# Side-chain changes in a minibinder against a DUF2513 protein

The target is a DUF2513 domain-containing protein from Pseudomonadota.

Target sequence: MKRNWDTIREILLKVEECTLPAEVVRLSQFPKERAAEISYHAALLIEAGLVKGQVSQTIGPEVKDFFAQRLTWEGHEFLDSIRSNVVWEKTKSTFLEKGIEMTFDLVQSGASQVAGAMLRGAFGG

Starting minibinder sequence: SKLKKEKKIKALEKAHNKVMAKAEKKFKKEYARIEKAGGPDVYDRMENLSVVYHMFAMKEEGNLNQKIYAVLEEEDQ

Predicted starting complex, target first:
């Protein structure tokens, strides 16, 4: 399954909403038809160290359950870089226009540059 | 036969719900006890309890799914 960066952003936003240790994000909180997509991306986020959580290693189908507890420091920094809808949409269109594949590092640096350009335009005007 | 499989699955779900209701009640009670007791490590203790509970919940849901799958694969005799 190819990474969907909108789905990545969605999961990060949902996990950020957890404020108490009893609050977690589970696969069951997402529509059932999206289970495979959500499971895949949550597992990647935990593996990449952006989300603290656990993926089921028990028996079952191709779709693994998970629970996500909180964002890591790195997860917070990444989400903050793409939190603005305006910044996020411009970042995605820039990568598409340049034909450059997204990575966590490139998206974070690219989104920071987009935000910086917007601030320079606001003051330059 | 389809009705017989449905009855088996409902029984499995009912047994699972009983196990999970008991586990959730114990989790909530212990979570509240730790929170009330407080202390410098209260957040870590509540987080560790939450991890244990959710790991148990995921394992039990996986077990239920396997039992349901086995029932659905049964041949009618």
């Amino acid at each position: 399954m190819k990474r969907n960066w909108d789905t990545i952003r969605e999961i990060l936003l949902k996990v950020e909403e957890c404020t108490l240790p009893a609050e977690v994000v589970r696969l069951s909180q997402f529509p059932k038809e999206r289970a495979a997509e959500i499971s895949y991306h949550a597992a990647l986020l935990i593996e990449a160290g952006l989300v603290k959580g656990q993926v089921s290693q028990t028996i079952g189908p191709e779709v693994k359950d998970f629970f996500a507890q909180r964002l890591t420091w790195e997860g917070h920094e990444f989400l903050d870089s793409i939190r603005s809808n305006v910044v996020w949409e411009k970042t995605k269109s820039t990568f598409l226009e340049k034909g450059i594949e997204m990575t966590f590092d490139l998206v974070q640096s690219g989104a920071s540059q987009v935000a910086g350009a917007m601030l320079r335009g606001a003051f330059g005007g | 036969s389809k009705l017989k499989k449905e009855k088996k699955i409902k029984a499995l779900e009912k047994a699972h719900n009983k196990v999970m209701a008991k586990a959730e009640k114990k989790f909530k009670k212990e979570y509240a006890r730790i929170e009330k007791a407080g202390g410098p490590d209260v957040y870590d203790r509540m987080e560790n309890l939450s991890v244990v509970y959710h790991m148990f919940a995921m394992k039990e849901e996986g077990n239920l799914n396997q039992k349901i799958y086995a029932v659905l694969e049964e041949e009618d005799q």

All structures and binding outcomes described here are computed predictions, and none comes from an experiment.

## Y43W

The predicted affinity of the Y43W variant is higher than that of the starting design. On the binder's second helix, Y43 rests against target P21, whereas tryptophan also reaches target L20. The larger ring probably covers this nonpolar stretch of loop more fully. The variant becomes the template, the best design so far, on which further changes are made.

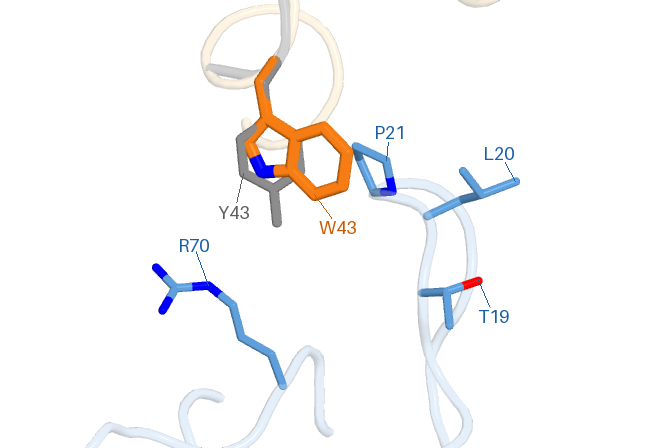
Y43W near target T19, L20, P21 and R70, with the old side chain in gray, the new one in orange and target residues in blue. Dashes in these pictures mark polar contacts in a single prediction; some don't hold up in repeat predictions, and the text doesn't count them.

## M58Y

In the model, the M58Y variant looks like a far worse binder than the template. Binder M58 nestles among target S56, D65, F66 and F67, and with tyrosine there the complex cannot be placed reliably. A flexible methionine may fit where a rigid ring cannot, and the template keeps it.

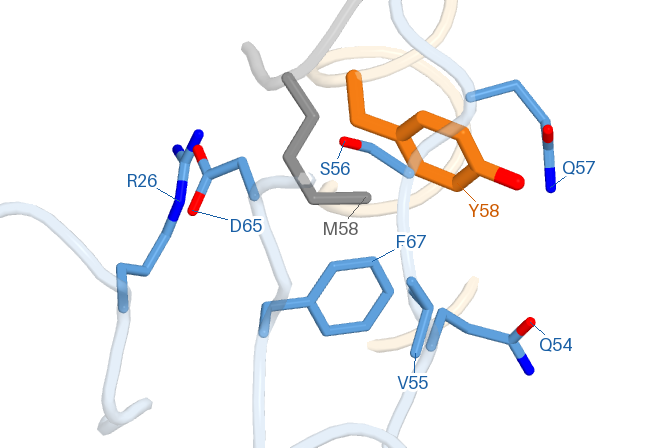
M58Y with target R26, Q54, S56, D65 and F67.

## E61K

Variant E61K behaves computationally as a binder roughly equivalent to the template. Binder E61 forms a salt bridge with target R26 but lies near the negative charge of target D65, while lysine only grazes D65. Losing an attraction and relieving a repulsion may cancel out. The change is not kept.

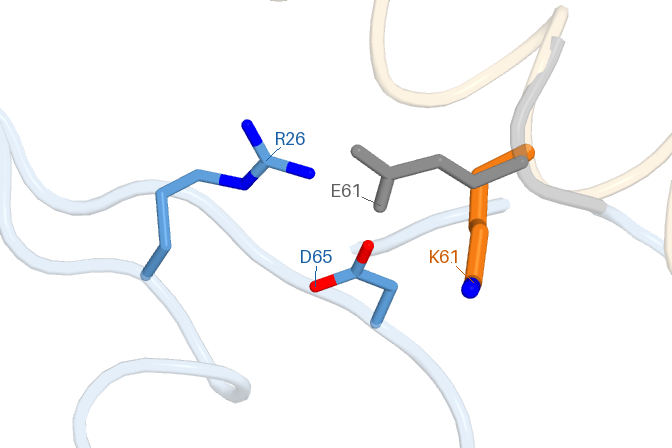
E61K beside target R26 and D65.

## E47R

The E47R variant's computed affinity is lower than the template's. Binder E47 makes a salt bridge with target R70, which arginine gives up for faint contact with target P21 and Q69. Elsewhere, binder H54 gains a hydrogen bond to target R26, and binder S50 loses its bond to the P21 backbone. The broken charge pair is the likeliest cause, and E47 stays.

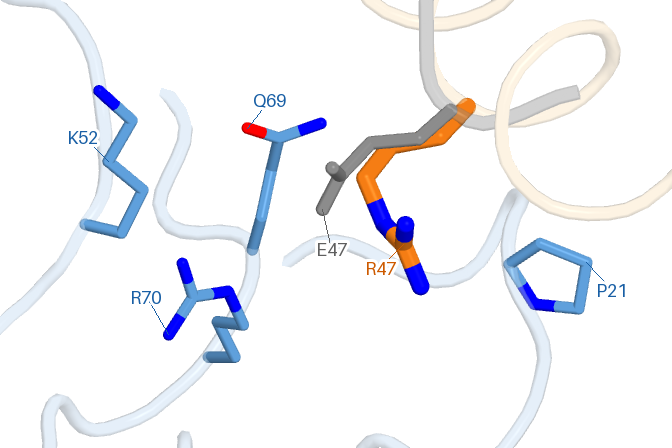
E47R among target P21, K52, Q69 and R70.

## S50Q

The S50Q variant looks like a weaker binder in the prediction and is set aside. Glutamine preserves the serine's hydrogen bond to the backbone of target P21 and adds a bond to target Q69, which also gains a backbone hydrogen bond with binder E47. However, F27 on the binder's first helix loses its packing against target A22. The longer side chain may win polar contacts at the expense of the surrounding fit.

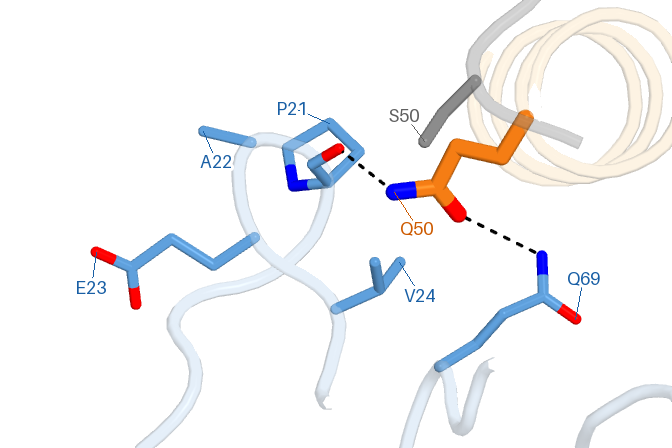
S50Q near target P21, A22, V24 and Q69.

## A57K and E61D

The variant combining A57K and E61D is modelled as an improved binder and becomes the template. Binder A57 hardly reaches target R26, and lysine brings a like charge close to it. Binder D61 retains both the salt bridge with R26 and the proximity to target D65, while binder V51 loses its packing on target F67. These contacts do not explain the gain, and neither change can be credited alone.

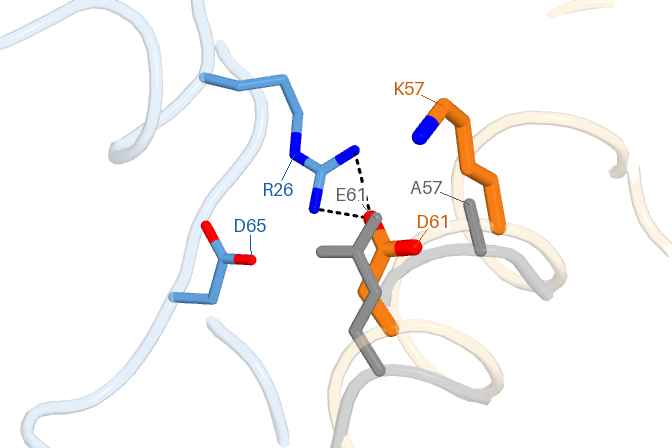
A57K and E61D beside target R26 and D65.

## N65F

Expected affinity falls below the template's with N65F. Binder N65 lies against target E62 and hydrogen-bonds to it. Phenylalanine leans on target I59 instead, and binder Y69 loses contact with target P61. The new nonpolar contact apparently fails to repay these losses along the loop, so asparagine remains.

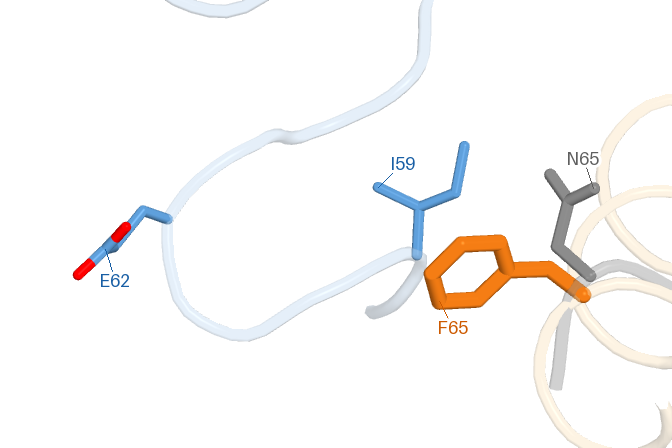
N65F with target I59 and E62.

## E47W

The E47W variant looks like a poorer binder in the model and is dropped. Tryptophan lies against target P21, Q69 and R70 but cannot form the glutamate's salt bridge. Packing is also lost between binder W43 and target L20, and between binder Y69 and target P61. Bulk seems a poor substitute for complementary charge here.

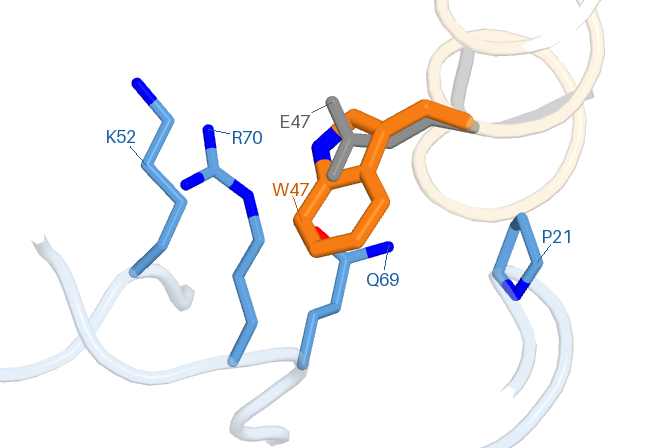
E47W among target P21, K52, Q69 and R70.

## Y31G and E47I

The variant carrying Y31G and E47I is predicted to be a severely compromised binder, and neither change is kept. In the template, Y31 on the first helix covers target P21 and A22, while E47 pairs with target R70. The variant has no dependable bound arrangement. Glycine removes a ring and tends to destabilize helices, and isoleucine removes a charge; both could contribute, but their effects cannot be separated.

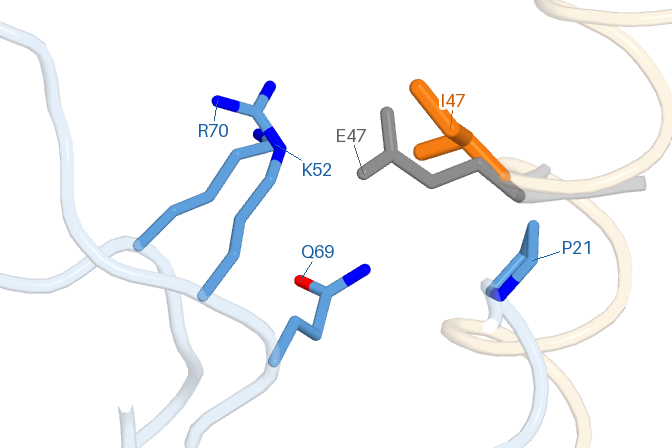
E47I near target P21, K52, Q69 and R70, with the variant laid onto the earlier design's pose.

## M58H

The M58H variant's predicted affinity is far lower than the template's. Where methionine fits against target S56, D65, F66 and F67, histidine leaves the binding geometry uncertain. Like tyrosine, it is a rigid ring with polar character, which suggests that this site prefers a pliable, nonpolar chain. M58 is retained.

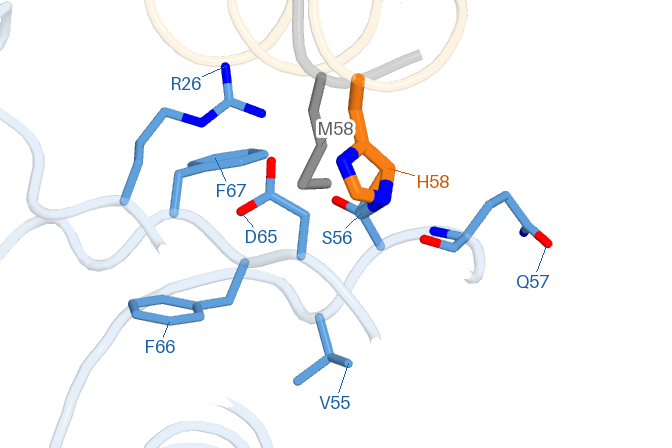
M58H with target R26, S56, D65, F66 and F67.

## W43Q

By computation, the W43Q variant looks like a worse binder than the template. Tryptophan spans target L20 and P21, whereas glutamine merely brushes P21. Together with the tyrosine comparison, this suggests that a broad aromatic surface suits the position, and W43 stays.

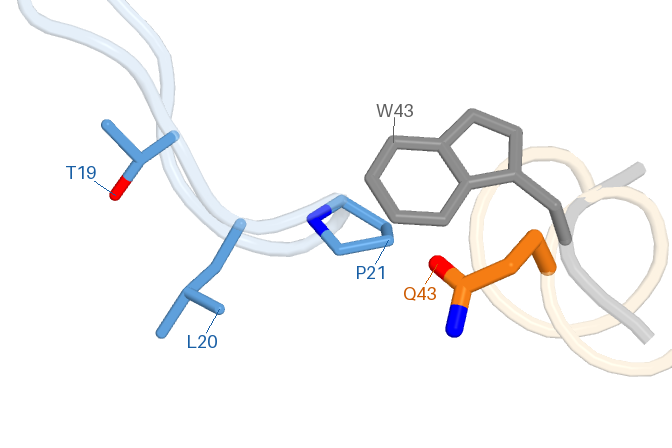
W43Q beside target T19, L20 and P21.

## Y69I

Variant Y69I behaves as a compromised binder in the model and is not adopted. Binder Y69, late in the second helix, lies against target P61 and E62, while isoleucine makes no persistent contact. The cost could reflect a property of isoleucine itself, such as its branched, hydrophobic shape, so the lost packing need not be the cause.

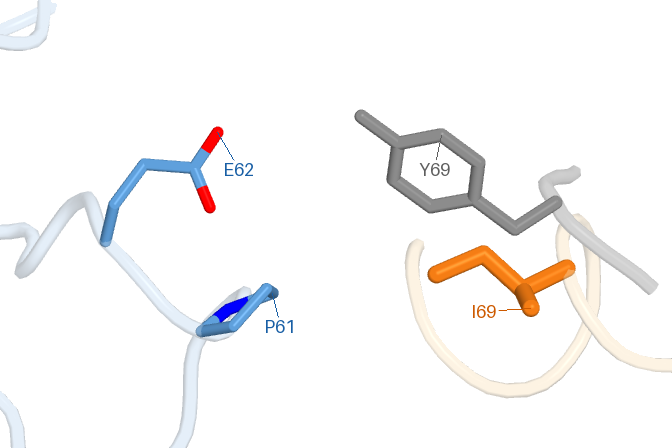
Y69I near target P61 and E62.

## M55W and M58H

With M55W and M58H together, computed affinity is far lower than the template's. Binder M55 and M58 both normally touch target F67, with M58 also reaching S56, D65 and F66, but the variant yields no trustworthy placement. Because M58H alone already causes a large predicted loss, little can be concluded about M55W. Both methionines remain.

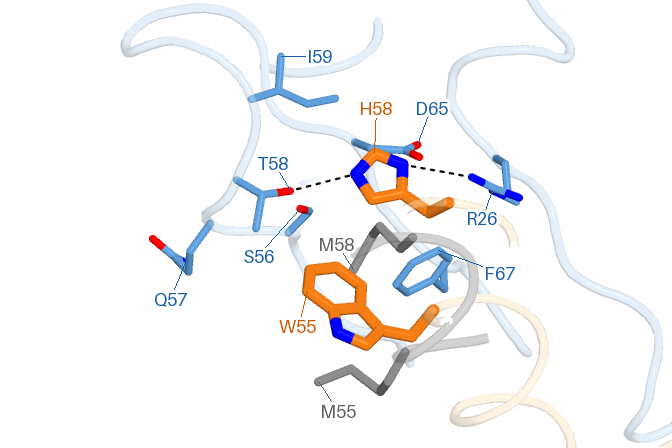
M55W and M58H with target R26, S56, I59, D65 and F67.

## E47A

The E47A variant is expected to be a worse binder than the template. Alanine loses the salt bridge to target R70 and only skims target P21 and Q69. Since small, bulky and positive replacements all fare worse, the negative charge is probably what matters, and glutamate is kept.

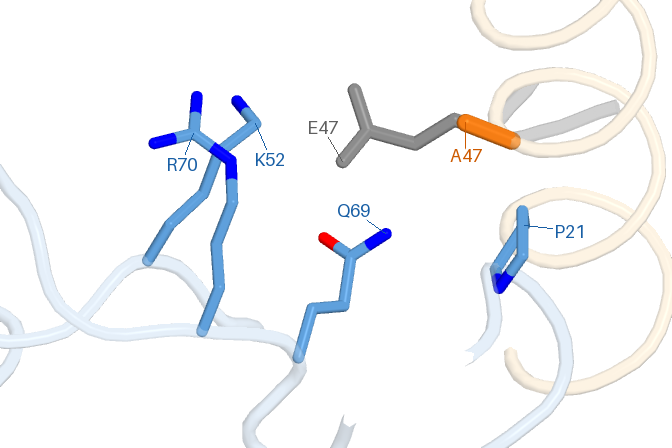
E47A among target P21, K52, Q69 and R70.

## Y69E

Variant Y69E behaves in the prediction as a binder about equal to the template. Like isoleucine, glutamate gives up the tyrosine's packing on target P61 and E62 and finds no lasting partner, so the contacts do not explain why the outcomes differ. A polar, helix-compatible residue may simply be better tolerated here. The template retains Y69.

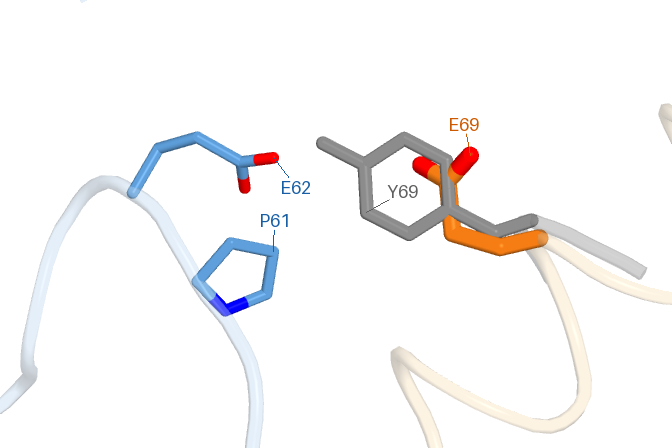
Y69E near target P61 and E62.

## V51F

The V51F variant's predicted affinity is higher than the template's. Binder V51 scarcely reaches target F67 and Q69, whereas phenylalanine packs against both and extends to target K52 and G53. Binder E47 also gains a backbone hydrogen bond with Q69, although binder W43 loses contact with target L20. The ring plausibly fills space over the target's strands that valine leaves open, and the change is carried forward.

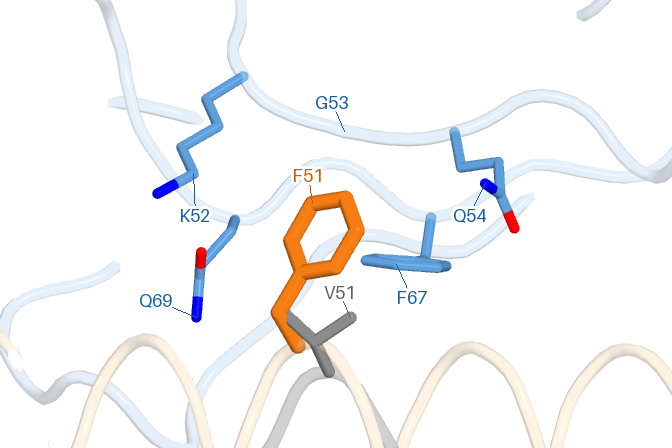
V51F with target K52, G53, Q54, F67 and Q69.

## Y43W, V51F, A57K and E61D together

The best design overall carries Y43W, V51F, A57K and E61D. It is predicted to bind far better than the starting design, and its interface is modelled with confidence.

Final sequence: SKLKKEKKIKALEKAHNKVMAKAEKKFKKEYARIEKAGGPDVWDRMENLSFVYHMFKMKEDGNLNQKIYAVLEEEDQ

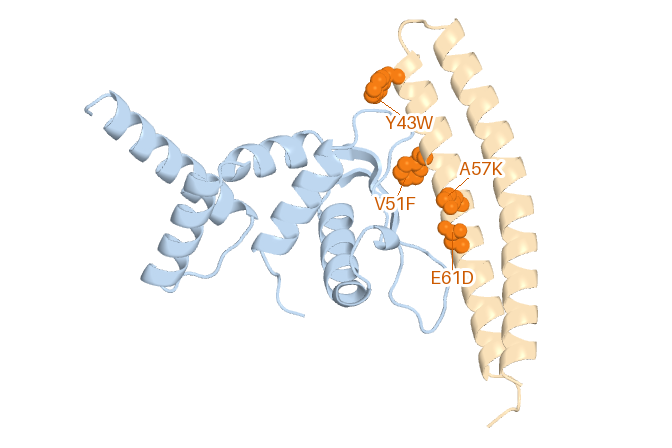
The whole final complex, with the target in pale blue, the binder in pale orange and side chains that differ from the start as orange spheres.

The predictions favor a binder whose second helix lays nonpolar side chains across the target's strands, with F51, H54, M55 and M58 gathered around target F67. Position 51 does better with phenylalanine than with valine, and position 58 with flexible methionine than with either ring tried. At the target loop around P21 and A22, a large aromatic residue is favored at binder position 43. Binder F27, Y31 and M46 also pack there, though none is varied alone, and the compact S50 bonds to the loop's backbone.

Among polar positions, the predictions favor glutamate at 47, which pairs with target K52 and R70 in the final design, and asparagine at 65, which bonds to target E62. Binder K57 and D61, near target R26, are supported only as a pair, and position 69 accepts tyrosine or glutamate. The changes to avoid are, above all, tyrosine or histidine at 58 and the combination of Y31G with E47I, followed by removal of the acid at 47, glutamine at 43 or 50, phenylalanine at 65 and isoleucine at 69.